# Mutating a minibinder against a Sphingomonas DUF3558 protein

The target was the DUF3558 domain-containing protein from Sphingomonas psychrotolerans.

Target sequence: MLSGCAALAGPRAADTCKAIAGDRVAQALGSTLVTQELDGQRKHGKEVASTCHYDLANGDFVRITLSSYADPAEADEAFAWLKKKPSNAVLSEKLGVRVLYETGEKEIDALLSPTEQVYARIGHNAGQAKLDKTVIVGSIGVATFKHKGVENAAEKLASVIALAKQ

Starting binder: MERNIKLAQFVDEVAGFYHLSRDMDKFAEKIKQGLSSGKITAENLLERIGLLKEDAKENPDNYSSGDVEFLERMEEIVKEALA

Folding the sequences together gives this model.
Amino acid sequence: MLSGCAALAGPRAADTCKAIAGDRVAQALGSTLVTQELDGQRKHGKEVASTCHYDLANGDFVRITLSSYADPAEADEAFAWLKKKPSNAVLSEKLGVRVLYETGEKEIDALLSPTEQVYARIGHNAGQAKLDKTVIVGSIGVATFKHKGVENAAEKLASVIALAKQ
Amino acid sequence: MERNIKLAQFVDEVAGFYHLSRDMDKFAEKIKQGLSSGKITAENLLERIGLLKEDAKENPDNYSSGDVEFLERMEEIVKEALA
């Protein structure tokens, strides 16, 4: 019954915030949840993807994007470029998924299945900095958040991936 | 105007291929809106991309790897549009 109901609910990538509970994310990072927010949903052709942003009480943040395809053949083409990147064989074996890359202990990209990808980034909010001014009228202004590394980032990223597997 | 509309369409398409930070998602949306309204030119956009690429080198913790890839791809697209 439960597995049948999950299969009929559609791709969980349509709403990552619902798919991966924020209190579980916060627990994995040793904190409690302050807010979670769905920062985007995309449907392009046969891809469904969404990003959830989690702010934690200890000042950490997590961003998780689930991406999925209904058609494995389409997924093979879409993921071909990711499969060309160097993989982390040790971490892949430990986590039971194909880890495609891990960048500076702040983000991880992995294939959960032939048709589902997870991306996670963690960081620590250090404040907000204004982007350098441009002298050009009409230039786009963007506030740049100041971030810094998270203690035990590799372990915490692995925990987030373990949540996405479930 | 015609060039700007095509660029706005490419921004939307290209942004979907990368895992962007929250700030870069907002940037992509503002670019689309500015190009569509005529408030932004391809020349202004190219200059801004360059400034962001330099900021990413100096402050890498503020950017995802997808942010950098997006900026590089956008630079290519804008340069092609200006050629």

Nothing was measured in a lab, so every structure and outcome here is a computed prediction.

## Step 1: Phe27→Ile

Phe27, in the binder's second helix, rested against target Ile140 and Val142. Predicted binding was improved with isoleucine, and this became the baseline.

Ile27 kept only the Val142 contact, but binder Lys30 now reached Val142 too, while binder Asp23 met target Thr144 and binder Arg48 hydrogen-bonded to the target's Ile136 backbone. A smaller hydrophobic side chain may have let its neighbors settle closer.

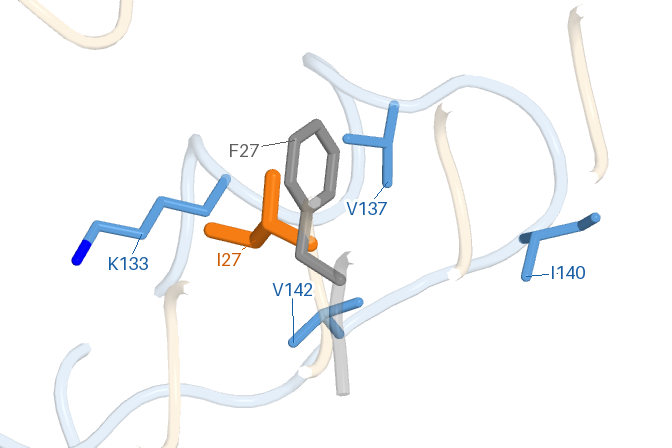
Phe27→Ile, with the old side chain in gray, the new one in orange, and target residues including Ile140 and Val142 in blue. Only one of the repeated predictions is pictured each time, with dashes for its possible hydrogen bonds; the text follows the consensus of the predictions, so the two can differ.

## Step 2: Arg48→Leu

Besides that backbone hydrogen bond, Arg48 in binder helix 3 lay against target Ile136 and Val137. The mutation was computed to be favorable and was carried forward.

Leu48 contacted target Val137 and Val142. Among other shifts, binder Ile40 met target Ile140, and binder Lys30 gained a hydrogen bond to the target's Gly141 backbone. These nonpolar strands probably suited leucine better than a charged group that is costly to pull out of water.

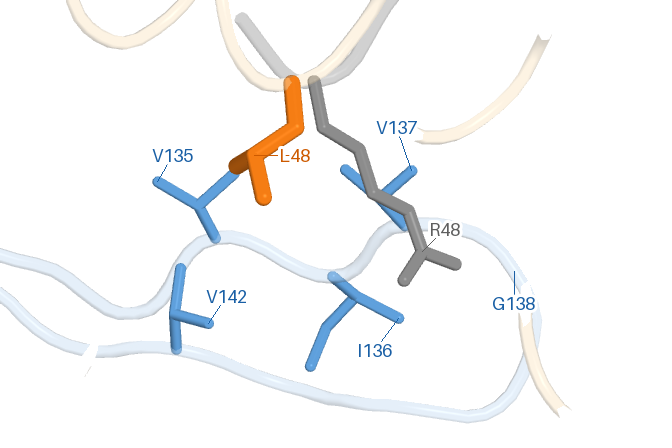
Arg48→Leu beside target Ile136, Val137 and Val142.

## Step 3: Asn44→Gln

Asn44, also in binder helix 3, leaned on target Val137. Lengthening it left predicted binding essentially unchanged, so the baseline stayed.

Gln44 touched the same valine, as might be expected of a similar amide. Binder Ser65 lost a contact with target Tyr101 at no evident cost.

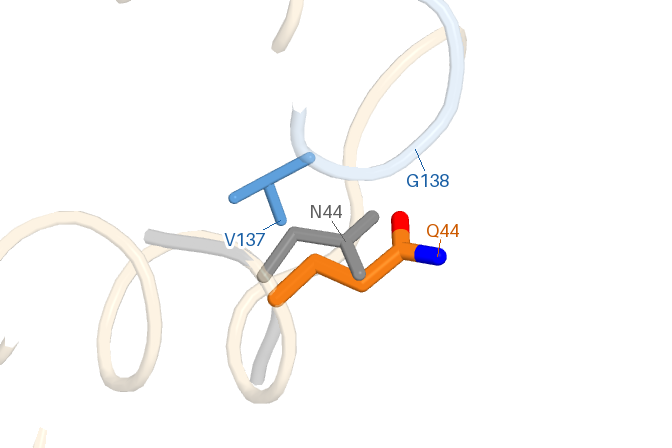
Asn44→Gln with target Val137 and Gly138.

## Step 4: Glu47→Gln

On the same binder helix, Glu47 only grazed target Val137. The variant was about level with the baseline by the score and was not kept.

Gln47 was just as peripheral, suggesting that the charge here mattered little.

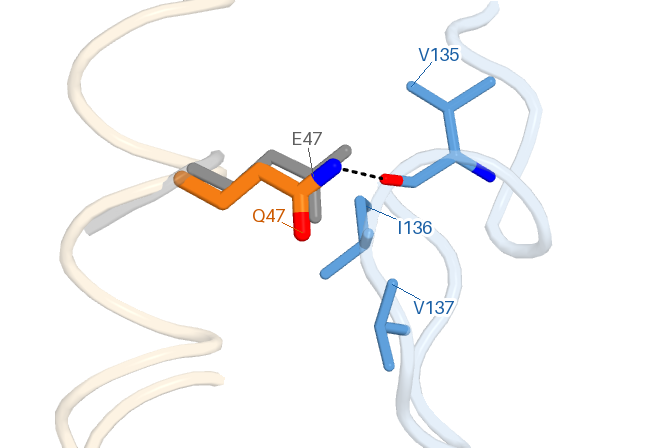
Glu47→Gln near target Val135, Ile136 and Val137.

## Step 5: Arg22→Asn

Arg22 in binder helix 2 formed salt bridges with target Glu37 and Asp39 and lay against His53, although it sat near the target's like-charged Arg63. Asparagine was predicted to weaken binding greatly and was dropped.

Asn22 made only glancing contacts, and binder Asp23 lost its hydrogen bond to the target's Phe145 backbone. The salt bridges were apparently worth far more than any relief from repulsion.

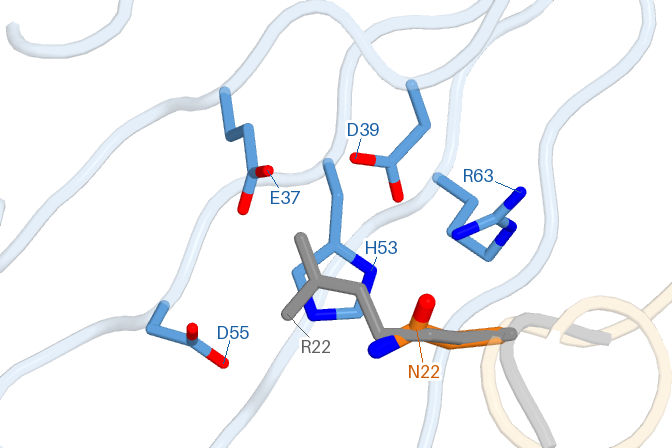
Arg22→Asn among target Glu37, Asp39, His53 and Arg63.

## Step 6: Ser21→Ala, Asp23→Ile and Lys30→Leu

Binder loop residue Ser21 brushed target Arg63 and Arg121. In helix 2, Asp23 engaged target Phe145, while Lys30 bonded to the target's Gly141 backbone and touched Val142. Together the mutations were computed to be strongly unfavorable, and the baseline stood.

The binder could no longer be placed reliably. Removing side chains that hydrogen-bonded to the target's backbone is a plausible cause, but no single mutation can be blamed.

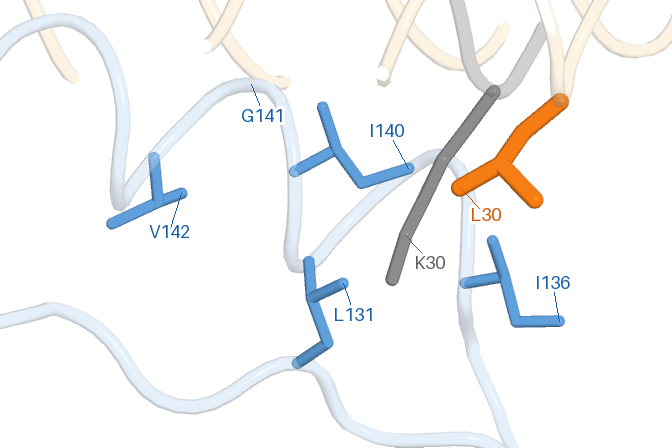
Lys30→Leu with target Ile140, Gly141 and Val142.

## Step 7: Asn44→Gln, Glu69→Asp and Ala81→Val

Binder Asn44 touched target Val137. In helix 4, Glu69 formed a salt bridge with target Lys85, and Ala81 had no consistent partner. This combination was superior by the score, and all three mutations entered the baseline.

Gln44 and Asp69 kept their predecessors' contacts, and Val81 still had no steady one. Binder Glu47 now settled against target Val137, and binder Ser65 traded its contact with target Tyr101 for a hydrogen bond to Glu102. Gln44 alone had been neutral, so the gain presumably needed at least one of the other mutations.

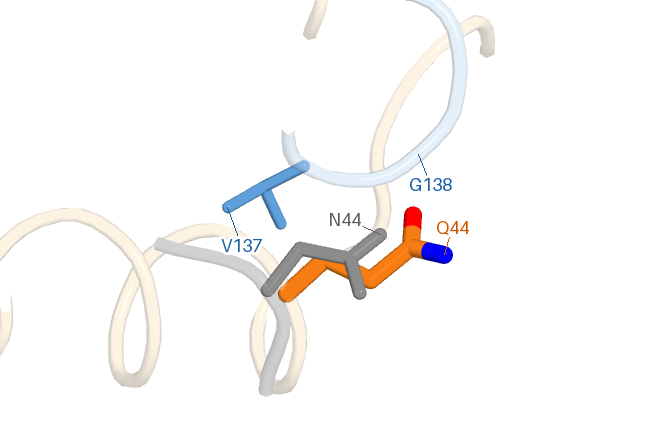
Asn44→Gln next to target Val137 and Gly138.

## Step 8: His19→Glu, Gly34→Val and Asn59→Lys

His19, in a binder loop, sat against target Thr65 and Tyr119. Binder Gly34 in helix 2 skimmed target Ile140, and loop residue Asn59 skimmed target Asp132. Predicted binding was sharply reduced, and the set was discarded.

No dependable complex emerged. Glutamate may have been a poor substitute for the histidine ring, or valine may have crowded the target, but the effects were not separated.

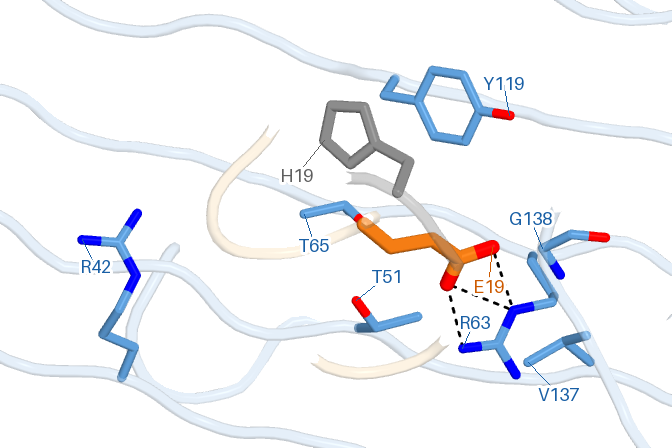
His19→Glu with target Arg63, Thr65 and Tyr119.

## Step 9: Lys39→Leu, Asn59→Arg and Ser64→Ala

All three positions lay in binder loops. Lys39 touched target Ser139 and shared a backbone hydrogen bond with it, Asn59 was marginally near target Asp132, and Ser64 rested on target Arg121. The variant was far inferior by the score and went no further.

Its placement on the target was uncertain, so contacts could not explain the loss. This step and the previous one both put a positive charge at position 59, but neither isolated it.

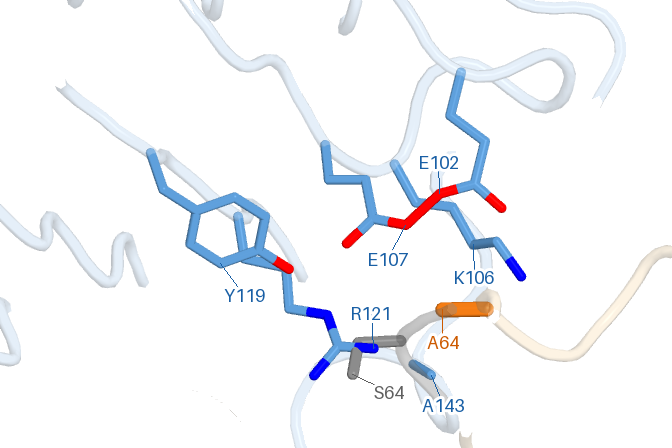
Ser64→Ala near target Glu107, Tyr119 and Arg121.

## Step 10: Ser65→Phe

Ser65 in binder helix 4 hydrogen-bonded to target Glu102 and Glu107, and its backbone also bonded to Glu107. Phenylalanine was expected to hurt badly, so serine stayed.

The prediction gave no trustworthy arrangement. A bulky ring probably could not fit where a small hydroxyl had nestled between carboxylates.

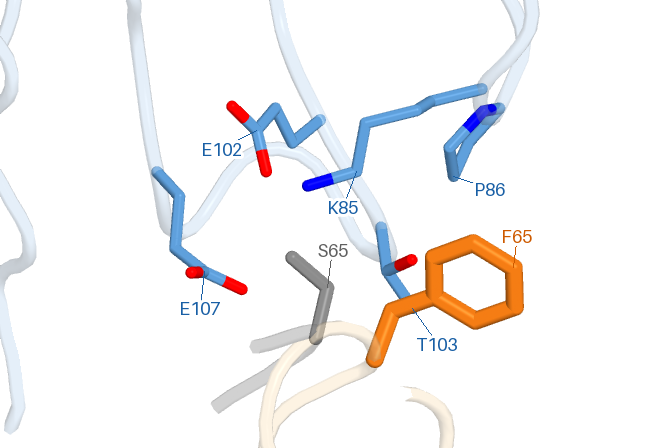
Ser65→Phe laid onto the baseline's pose, with target Glu102 and Glu107.

## Step 11: Ser64→Pro

Binder Ser64 lay against target Arg121, just ahead of helix 4. Proline was computed to be highly unfavorable and was not adopted.

The binding mode became uncertain. Proline restricts the backbone and removes both the amide hydrogen and the hydroxyl, which may have distorted the turn into Ser65.

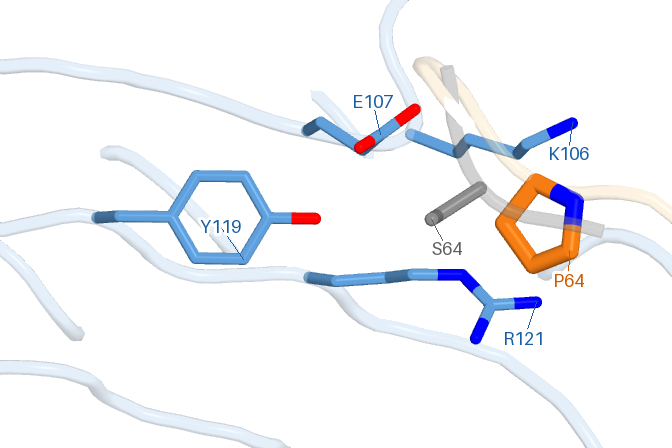
Ser64→Pro overlaid on the baseline's pose, with target Glu107 and Arg121.

## Step 12: Leu51→Pro

Leu51 in binder helix 3 contacted target Val135. Predicted binding was about the same with proline, and the baseline kept leucine.

Pro51 still touched Val135, and binder Leu52 reached target Val142, while binder Gly16 lost its hydrogen bond to target Arg42. Gains may have offset losses, though proline usually destabilizes a helix and this result says little about folding.

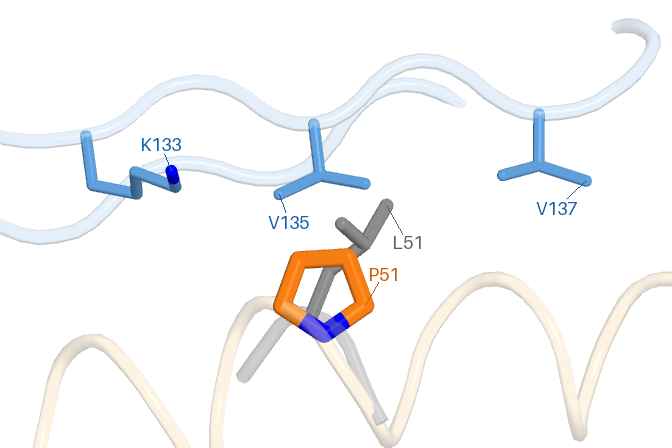
Leu51→Pro beside target Lys133, Val135 and Val137.

## Step 13: Ser65→Tyr

This mutation again replaced the binder serine that bonded to target Glu102 and Glu107. It was predicted to weaken binding severely and was set aside.

As with phenylalanine, no reliable complex was found. Tyrosine's hydroxyl sits much farther from the backbone than serine's, so both results point to a size limit.

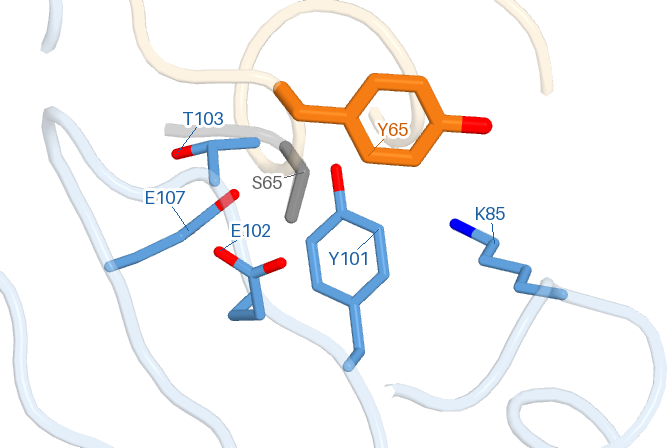
Ser65→Tyr with target Tyr101, Glu102 and Glu107.

## Step 14: Leu20→Tyr

Binder loop residue Leu20 hydrogen-bonded through its backbone to target Arg63. With tyrosine, predicted binding was greatly reduced, and leucine remained.

The binder had no well-defined position. Tyrosine could make the same backbone bond, so that contact does not explain the result; the larger ring may have displaced the loop.

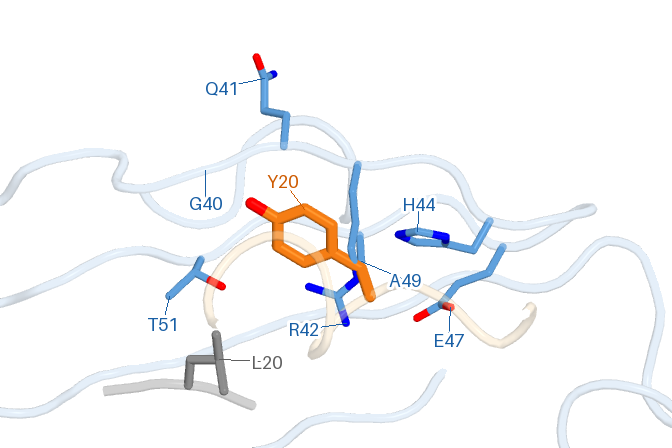
Leu20→Tyr laid onto the baseline's pose, near target Arg42, His44 and Thr51.

## Step 15: Asn62→Ala

From a binder loop, Asn62 hydrogen-bonded to target Asp132 and the His147 backbone, and touched Lys146. Trimming it was expected to hurt substantially, and the baseline was retained.

The complex could not be modelled with confidence. Alanine has no side-chain amide, so it likely removed a polar anchor for this loop.

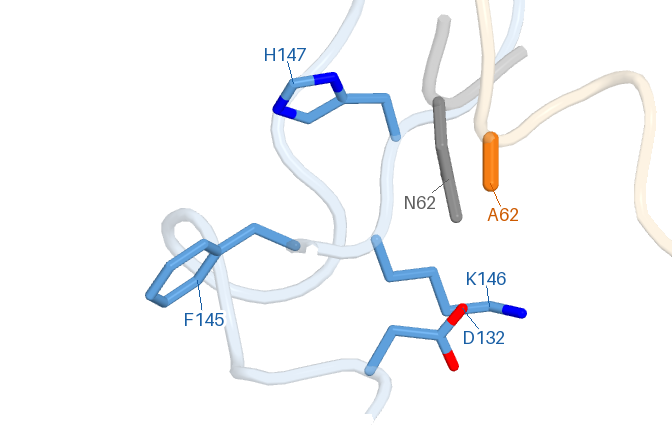
Asn62→Ala overlaid on the baseline's pose, with target Asp132, Lys146 and His147.

## The final design

The best design came from step 7 and carried Phe27→Ile, Asn44→Gln, Arg48→Leu, Glu69→Asp and Ala81→Val. It was far superior to the start by the score, with a confidently predicted interface.

Final binder: MERNIKLAQFVDEVAGFYHLSRDMDKIAEKIKQGLSSGKITAEQLLELIGLLKEDAKENPDNYSSGDVDFLERMEEIVKEVLA

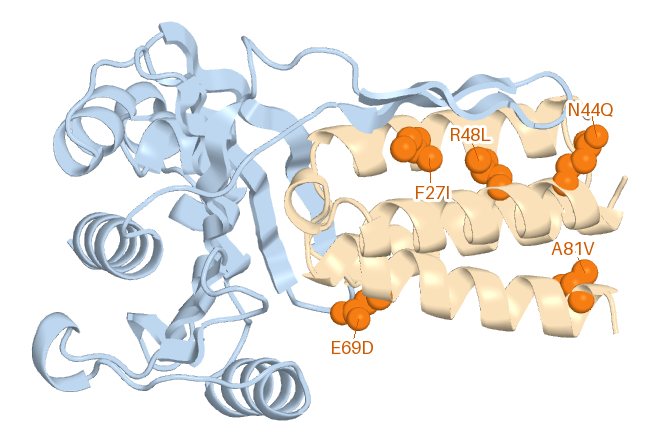
The final complex, with the target in pale blue, the binder in pale orange and the mutated side chains as orange spheres.

## What this target wants

The predictions favor aliphatic side chains against the target's Val135, Val137, Ile140 and Val142. Binder Ile27 and Leu48 each improved predicted binding there, while positions 44, 47 and 51 tolerated the mutations tried.

Elsewhere they favor keeping the binder's polar anchors: a long, positive Arg22 for target Glu37, Asp39 and Asp55, an amide at 62 for target Asp132 and His147, and a small hydroxyl at 65 for target Glu102 and Glu107. Binder His19, Asp23, Lys30 and Lys39 may matter too, but were changed only in groups.

The changes to avoid, by these predictions, are a short neutral residue at 22, alanine at 62, aromatic rings at 65, tyrosine at 20 and proline at 64.